# Substitutions in an antibody Fv against a transposase domain

The target is a putative transposase helix-turn-helix domain-containing protein from Cyanophyceae, possibly a single domain of it.

Target (residues written without a prefix): MAKHAGYARFVFNWGLHLWRSAYEEGLKPNINSIKKVFTHYVKPQYPWMSELSSKVYQYAFINLGDAFKRFFKGISSYPII

Starting Fv (heavy chain H: and light chain L:, each numbered sequentially): VH: EVQLVQSGAELKKPGESLKISCKASGYSFTKYAIVWVRQMPGEGLEWMGSIYPGDSETRYSLSFEGRVTFSVDKSTTTAYLQWSSLKVSDSAIYYCARLLNLAGYVFVLNPWGQGTLVTVSS VL: DIVMTQSPSSLSASVGDRVTITCRASQSLTYPPNWYQQKPGKAPKVLIYATDTLVSGIPSRFSGSGSGSHFTLTISSLQPEDFATYYCQEHSRSGTITFGQGTKVEIK

Structure prediction before any mutation:
Amino acid sequence: MAKHAGYARFVFNWGLHLWRSAYEEGLKPNINSIKKVFTHYVKPQYPWMSELSSKVYQYAFINLGDAFKRFFKGISSYPII
Amino acid sequence: EVQLVQSGAELKKPGESLKISCKASGYSFTKYAIVWVRQMPGEGLEWMGSIYPGDSETRYSLSFEGRVTFSVDKSTTTAYLQWSSLKVSDSAIYYCARLLNLAGYVFVLNPWGQGTLVTVSS
Amino acid sequence: DIVMTQSPSSLSASVGDRVTITCRASQSLTYPPNWYQQKPGKAPKVLIYATDTLVSGIPSRFSGSGSGSHFTLTISSLQPEDFATYYCQEHSRSGTITFGQGTKVEIK
Repeated sequence: MAKHAGYARFVFNWGLHLWRSAYEEGLKPNINSIKKVFTHYVKPQYPWMSELSSKVYQYAFINLGDAFKRFFKGISSYPII
Repeated sequence: EVQLVQSGAELKKPGESLKISCKASGYSFTKYAIVWVRQMPGEGLEWMGSIYPGDSETRYSLSFEGRVTFSVDKSTTTAYLQWSSLKVSDSAIYYCARLLNLAGYVFVLNPWGQGTLVTVSS
Repeated sequence: DIVMTQSPSSLSASVGDRVTITCRASQSLTYPPNWYQQKPGKAPKVLIYATDTLVSGIPSRFSGSGSGSHFTLTISSLQPEDFATYYCQEHSRSGTITFGQGTKVEIK
């Protein structure tokens, strides 16, 4: 559905932006930590996110993690939006 | 390399004015706030306030509002901390730090300047 | 304003000891807090950001955890170079910043 696709894209792009910004500053980003920031600090600020399946943001972070795993193995290019 | 380089130690008398500097390099100066932190001898870290160089918007801690002035010079990528009339109780080390904003939800002070020792005595 | 209370204020421990420093906020934080290390005569440096994420180059014996208003910094096996003062720090939605009062760690 359109709401789920928009939510997944938002979470993926937000997670990627945080990861990239931290990496550029030498802060050694961590996908699991970024997911915790989302669930503890971002999601509670947007009631509409609680109306959508939690699988949506969980899948977005799985996809982001898999993209970086393939990149670091040398079998894919750097994740992009 | 991102750096904040502060001006040298100051020895002043009560009632004198002072302006110390924090020169930023290695990043877009207008992108992140500069934070000022005081550390009195043997004491902890105390936030004095923040300035956003993009529009000079400032936020002072209640303890420091009216006692200090923050400013920036975008052309020299330099932040300033200024007193109009120093007191002996202003003797401390003063740090500047850059306030990183990562994706609007992670805020961290990195890097820090090396500190400026200010000694105010009669 | 948020009050950040660290405990203990100081501690003395032996090399190899497990050290835990706690930071309690007066209310649940709106942004994840950070931990800074300050060695004598030096500027503070970020040790852990966003509650639990180690900065590049920081040894894995350091770890952070917590949520809401209760946060911890753990050194799993204290080393001589860990002699320092440690600060937690929060950033509020209104733009204010608060440090804990600091925890001085001394090696026996």

Every structure and binding outcome here is a computational prediction, not a measurement.

1. Applied to the starting design, H:Y105K + L:Y31I + L:P32K is predicted to disfavor binding. H:Y105, in CDR-H3, lies against target W14 and V42 and hydrogen-bonds to Y46. In CDR-L1, L:P32 rests on V37 and Y41, while L:Y31 grazes Y41. The variant cannot be placed reliably, so its contacts are unknown, but lysines plausibly suit this nonpolar surface poorly.

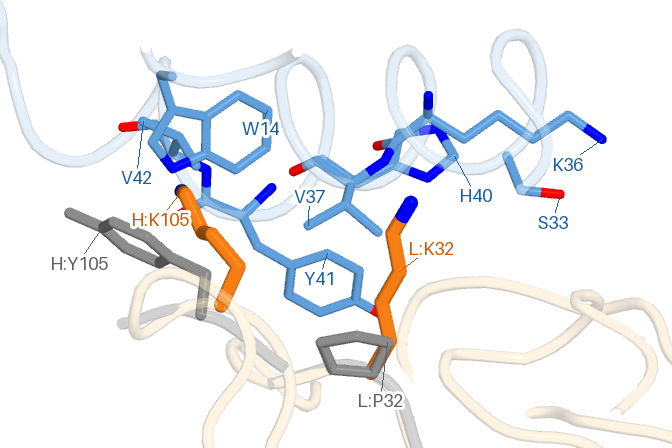
H:Y105K and L:P32K, overlaid on the earlier pose near target W14, V37, Y41 and V42, with old side chains gray, new ones orange and target residues blue. The close-ups each come from a single predicted structure, whose polar contacts are dashed; a bond that most other predictions lack is treated as absent in the text.

2. With L:Y31V + L:P32A + L:R93M, predicted affinity falls. Alanine offers target V37 and Y41 less surface than proline and frees the backbone, while methionine cannot replace the hydrogen bond from L:R93, in CDR-L3, to Q45. Either could matter, though no dependable pose emerges to check.

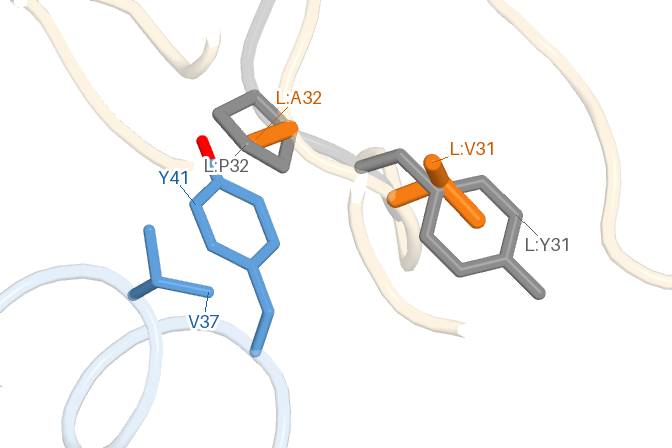
L:P32A and L:Y31V beside target V37 and Y41.

3. Computed affinity after L:L29I + L:D52E + L:R93W stands far below that of the best design so far. L:L29 only brushes target Y41, but L:D52, in CDR-L2, hydrogen-bonds to S33 and forms a salt bridge with K36. Glutamate keeps the charge but may overreach, and tryptophan may be too bulky beside Q45. The binding mode is unresolved.

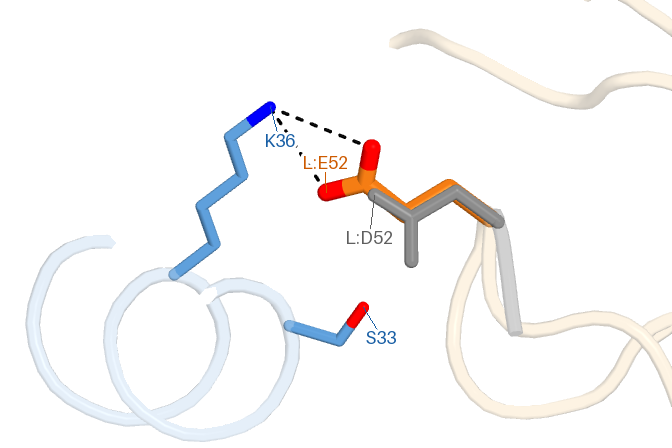
L:D52E with target S33 and K36.

4. The H:R98E + L:P32T + L:Y49I variant is predicted to lose much affinity. H:R98, in CDR-H3, forms a salt bridge with target E25, which glutamate should repel. Framework residue L:Y49 lies against L27 and hydrogen-bonds to its backbone, a bond isoleucine's side chain cannot make. The proline at V37 and Y41 also goes, and no pose is trustworthy.

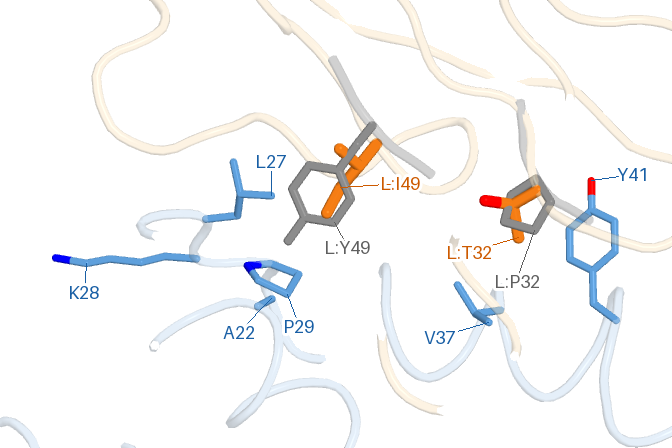
L:Y49I and L:P32T near target L27, V37 and Y41.

5. Applied to the best design so far, H:Y32R + H:A103S + L:T51F disfavors binding in the model. H:A103, in CDR-H3, nestles against target W14, H17 and L18, with a backbone hydrogen bond to W14. H:Y32 and L:T51 merely skim E25 and Y41, respectively. With the variant's placement uncertain, the cause stays open.

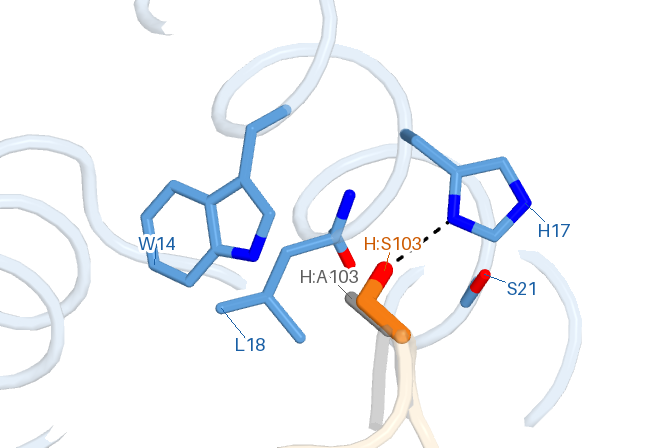
H:A103S among target W14, H17, L18 and S21.

6. Through H:G54S + L:T51V + L:H91K, predicted affinity rises. L:V51, in CDR-L2, grazes target Y41 just as threonine does, and the other two positions make no lasting target contact before or after. The contacts do not explain the gain, which might reflect loop shape. All three substitutions are carried forward.

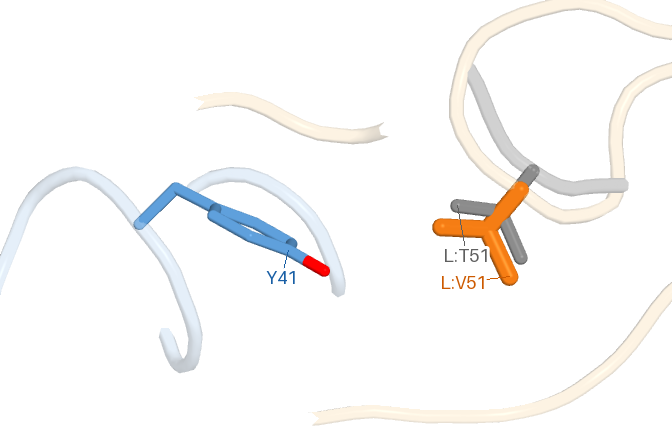
L:T51V next to target Y41.

7. Modelled affinity after H:A103S + L:L29I + L:V51G stands about level with that of the best design so far. H:S103 gives up target W14, stays against L18, and hydrogen-bonds to S21 and the H17 backbone. L:I29 still brushes Y41, but L:G51 does not. H:K31 and H:Y32 engage E25, while H:L102 leaves L18 and the hydrogen bonds to Y46 and the L27 backbone disappear. Gains and losses seem to cancel, and the variant is not kept.

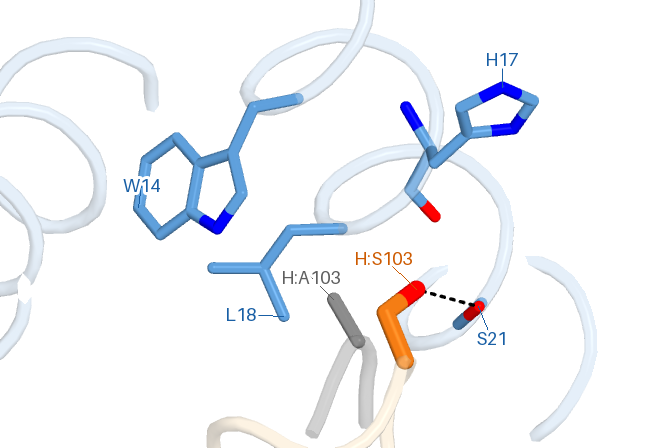
H:A103S with target W14, H17, L18 and S21.

8. The H:Y32N + H:A103N + L:P32K variant loses much of its predicted affinity and has no credible pose. H:Y32 has no persistent target contact to lose at this stage. Asparagine may crowd the alanine's site at target W14, H17 and L18, and lysine again brings charge to V37 and Y41.

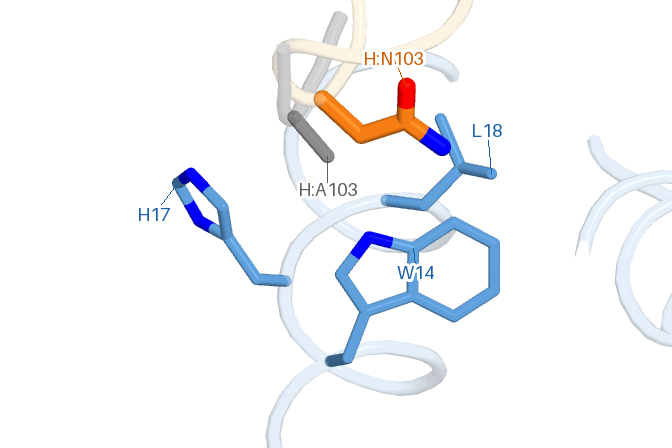
H:A103N, overlaid on the earlier pose, by target W14, H17 and L18.

9. L:Y49I + L:V51I + L:D52E is predicted to disfavor binding strongly. It alters both the tyrosine holding target L27 and the aspartate holding S33 and K36, plus a marginal contact with Y41. No reliable complex results. L:Y49I and L:D52E each recur from earlier large losses, which casts suspicion on both without isolating either.

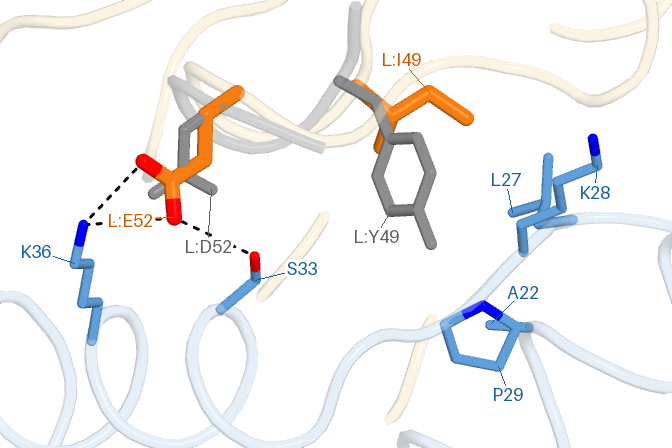
L:D52E and L:Y49I near target L27, S33 and K36.

10. With H:L102V + L:T30R + L:V51L, computed affinity falls sharply. H:L102, in CDR-H3, covers L18, S21 and A22 on a target helix, and the shorter valine may not reach them. L:T30 and L:V51 are peripheral, near Y41, where larger residues could clash. Both ideas are conjecture, since the pose is undetermined.

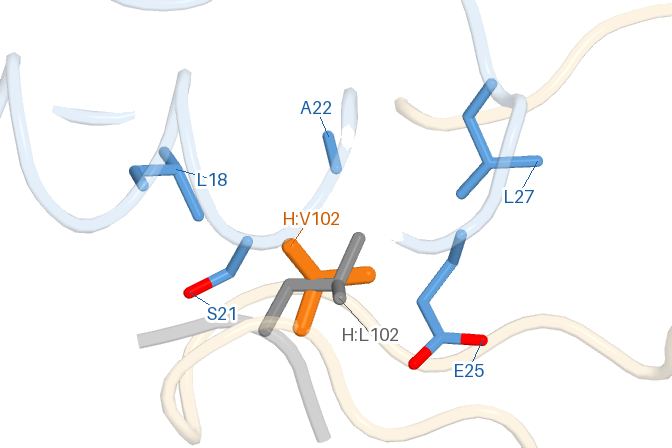
H:L102V facing target L18, S21 and A22.

11. Predicted affinity after H:Y52R + H:N101S + H:Y105F stands above that of the best design so far. H:F105 gives up the hydrogen bond to target Y46 but keeps W14 and V42 and now lies against Y41 and Y46, suggesting that this aromatic patch needs the ring more than the hydroxyl. L:T30 gains a backbone hydrogen bond to Q45. H:52 and H:101 hold no lasting target contact either way, yet may contribute indirectly. All three substitutions are carried forward.

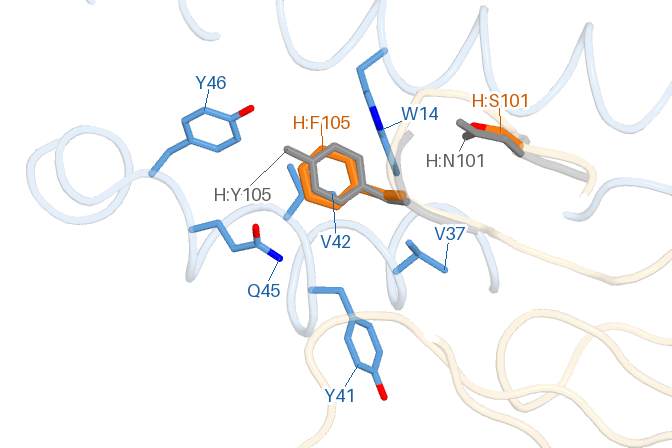
H:Y105F and H:N101S with target W14, Y41, V42 and Y46.

12. The L:Y31E + L:T53K + L:S56A variant suffers a large loss of modelled affinity. In CDR-L2, L:T53 hydrogen-bonds to target S33; lysine instead leans on S33 and bonds to its backbone. L:A56 keeps a bond to the G26 backbone and adds K28, while L:E31 grazes Y41 but no longer Q45. L:D52 loses S33, L:P32 loses V37 and H:F105 loses Y41, so the cost may lie in unsettling neighbors.

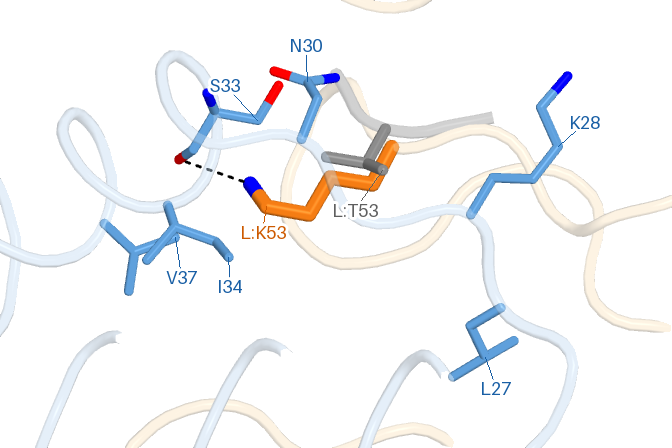
L:T53K near target N30, S33 and V37.

13. Applied to the best design so far, H:L102G + L:P32K + L:S56T strongly disfavors predicted binding. Glycine removes the side chain covering target L18, S21 and A22, lysine replaces the proline at V37 and Y41, and threonine alters the residue bonded to the G26 backbone. Lost nonpolar packing is a likely cause, although the model settles on no pose.

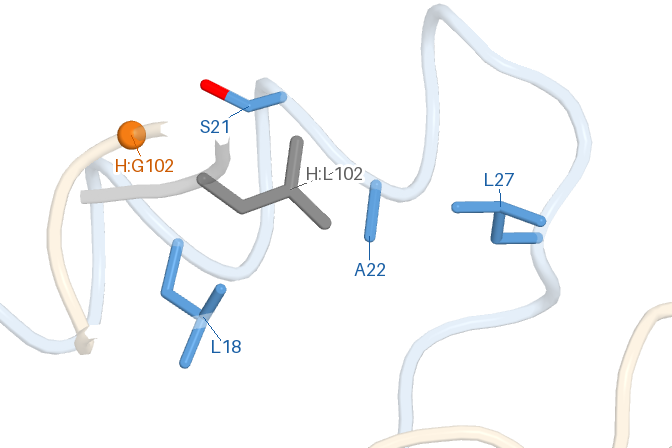
H:L102G, overlaid on the earlier pose, at target L18, S21 and A22.

14. Through H:R52Y + H:S54G + L:T30S, predicted affinity drops steeply. The heavy-chain substitutions restore starting residues in CDR-H2, still without sustained target contact. L:S30 keeps the backbone bond to target Q45, and H:F105 loses W14. So small a change in contacts hardly explains the drop. CDR-H2 may matter indirectly, but L:T30S could also be responsible.

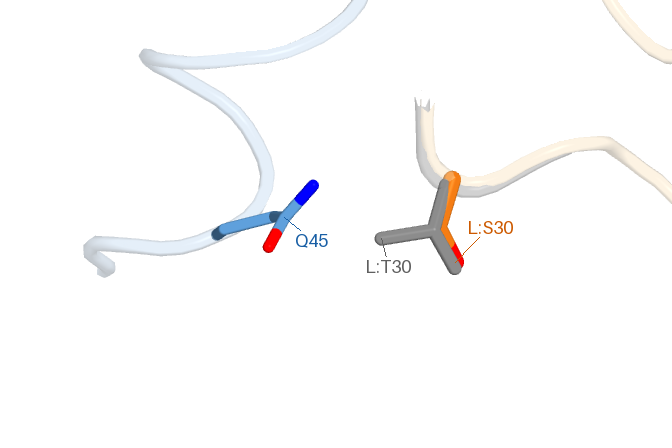
L:T30S beside target Q45.

15. Computed affinity after H:A103I + L:P32E + L:T53L stands far below that of the best design so far. H:I103 adds contact with target H17 but loses the backbone bond to W14. L:E32 leaves V37 and hydrogen-bonds to H40 and Y41, while L:L53 trades its S33 bond for packing against S33 and V37. H:K31 and H:Y32 gain E25, but H:V106 leaves L18, and the L:T30 and L:Y49 hydrogen bonds break. The larger side chains may shift the whole fit.

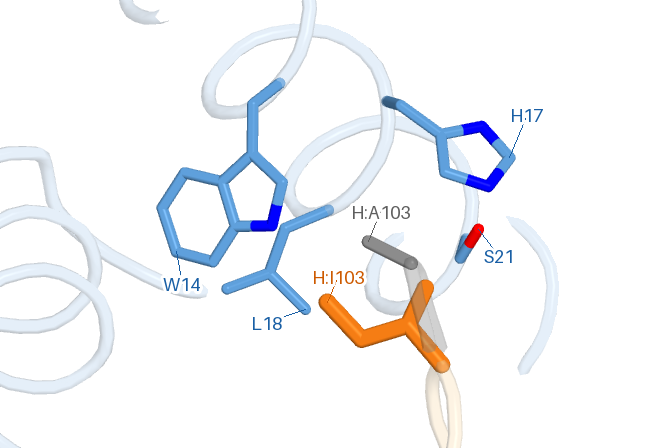
H:A103I against target W14, H17, L18 and S21.

16. The H:V108D + L:Y31N + L:R93Y variant is expected to lose much affinity. Aspartate puts charge where H:V108 brushes nonpolar target L27, asparagine removes a ring near Y41 and Q45, and tyrosine replaces the arginine bonded to Q45. Any new contacts are unknown because the placement is unreliable.

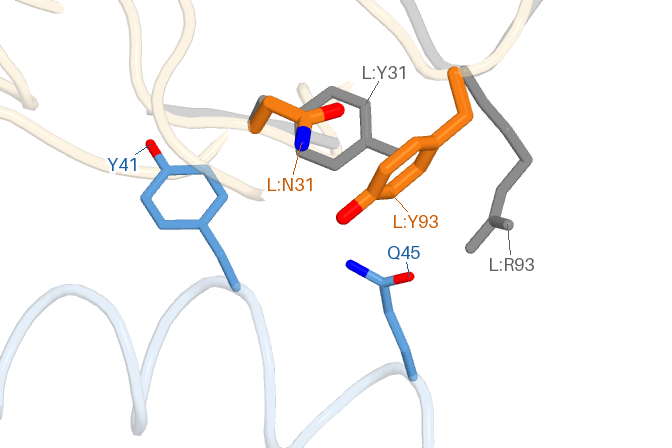
L:R93Y and L:Y31N near target Y41 and Q45.

17. H:V106F + L:P32L + L:R93Y is computed to disfavor binding heavily. H:V106, in CDR-H3, fits against target L18 and V37, and L:P32 against V37 and Y41. Both replacements remain nonpolar, so size may be the difficulty, but the arginine at Q45 goes too, and no convincing pose separates these explanations.

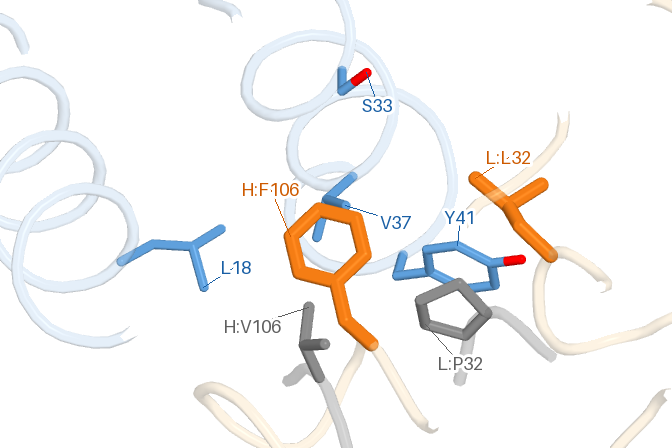
H:V106F and L:P32L with target L18, V37 and Y41.

18. With H:F105M + L:P32S + L:V51I, predicted affinity falls a long way. H:M105 keeps target W14, Y41 and V42 but loses Y46, L:S32 keeps Y41 but loses V37, and H:A103 loses its backbone bond to W14. New contacts from L:I51 to K36 and Y41, H:Y32 to E25 and L:Y49 to A22 apparently cannot compensate for the thinner central packing.

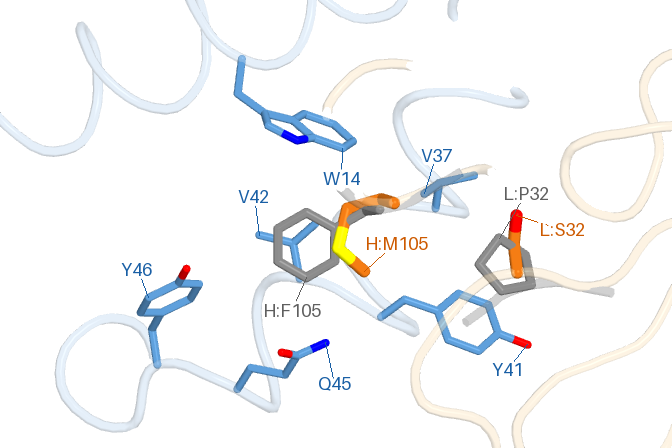
H:F105M and L:P32S among target W14, V37, Y41, V42 and Y46.

The best design overall is variant 11, which carries H:Y52R + H:G54S + H:N101S + H:Y105F + L:T51V + L:H91K. It is predicted to bind far better than the start, with moderate confidence in the modelled interface.

Final Fv: VH: EVQLVQSGAELKKPGESLKISCKASGYSFTKYAIVWVRQMPGEGLEWMGSIRPSDSETRYSLSFEGRVTFSVDKSTTTAYLQWSSLKVSDSAIYYCARLLSLAGFVFVLNPWGQGTLVTVSS VL: DIVMTQSPSSLSASVGDRVTITCRASQSLTYPPNWYQQKPGKAPKVLIYAVDTLVSGIPSRFSGSGSGSHFTLTISSLQPEDFATYYCQEKSRSGTITFGQGTKVEIK

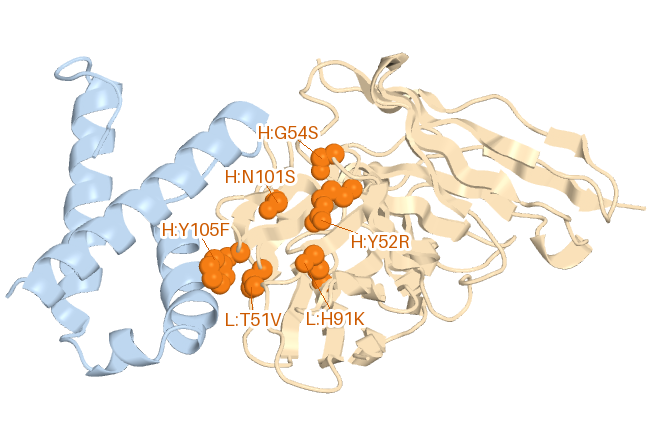
The final complex, with the target pale blue, the binder pale orange and side chains that differ from the start as orange spheres.

What does this target want? Substitutions always come in groups, so preferences at single positions are inferences. The predictions favor a closely fitted nonpolar center: phenylalanine at H:105 against target W14, Y41, V42 and Y46; leucine at H:102 over L18, S21 and A22; valine at H:106 against L18 and V37; and proline at L:32 against V37 and Y41. H:103 suits a small residue, alanine or possibly serine.

Around this center, they favor keeping the polar partners: H:R98 for target E25, with H:L100 alongside; L:D52 for K36 and S33; L:T53 for S33; L:S56 for the G26 backbone; and L:R93 and the L:T30 backbone for Q45. L:Y49 and L:V55 cover L27. H:R52 and H:S54 are worth retaining despite lacking stable target contacts.

The predictions argue against charge on the nonpolar patch, extra bulk at H:103 or H:106, shortening H:L102, and replacing L:P32 or L:R93. They also give no reason to trade established central contacts for new ones at the rim.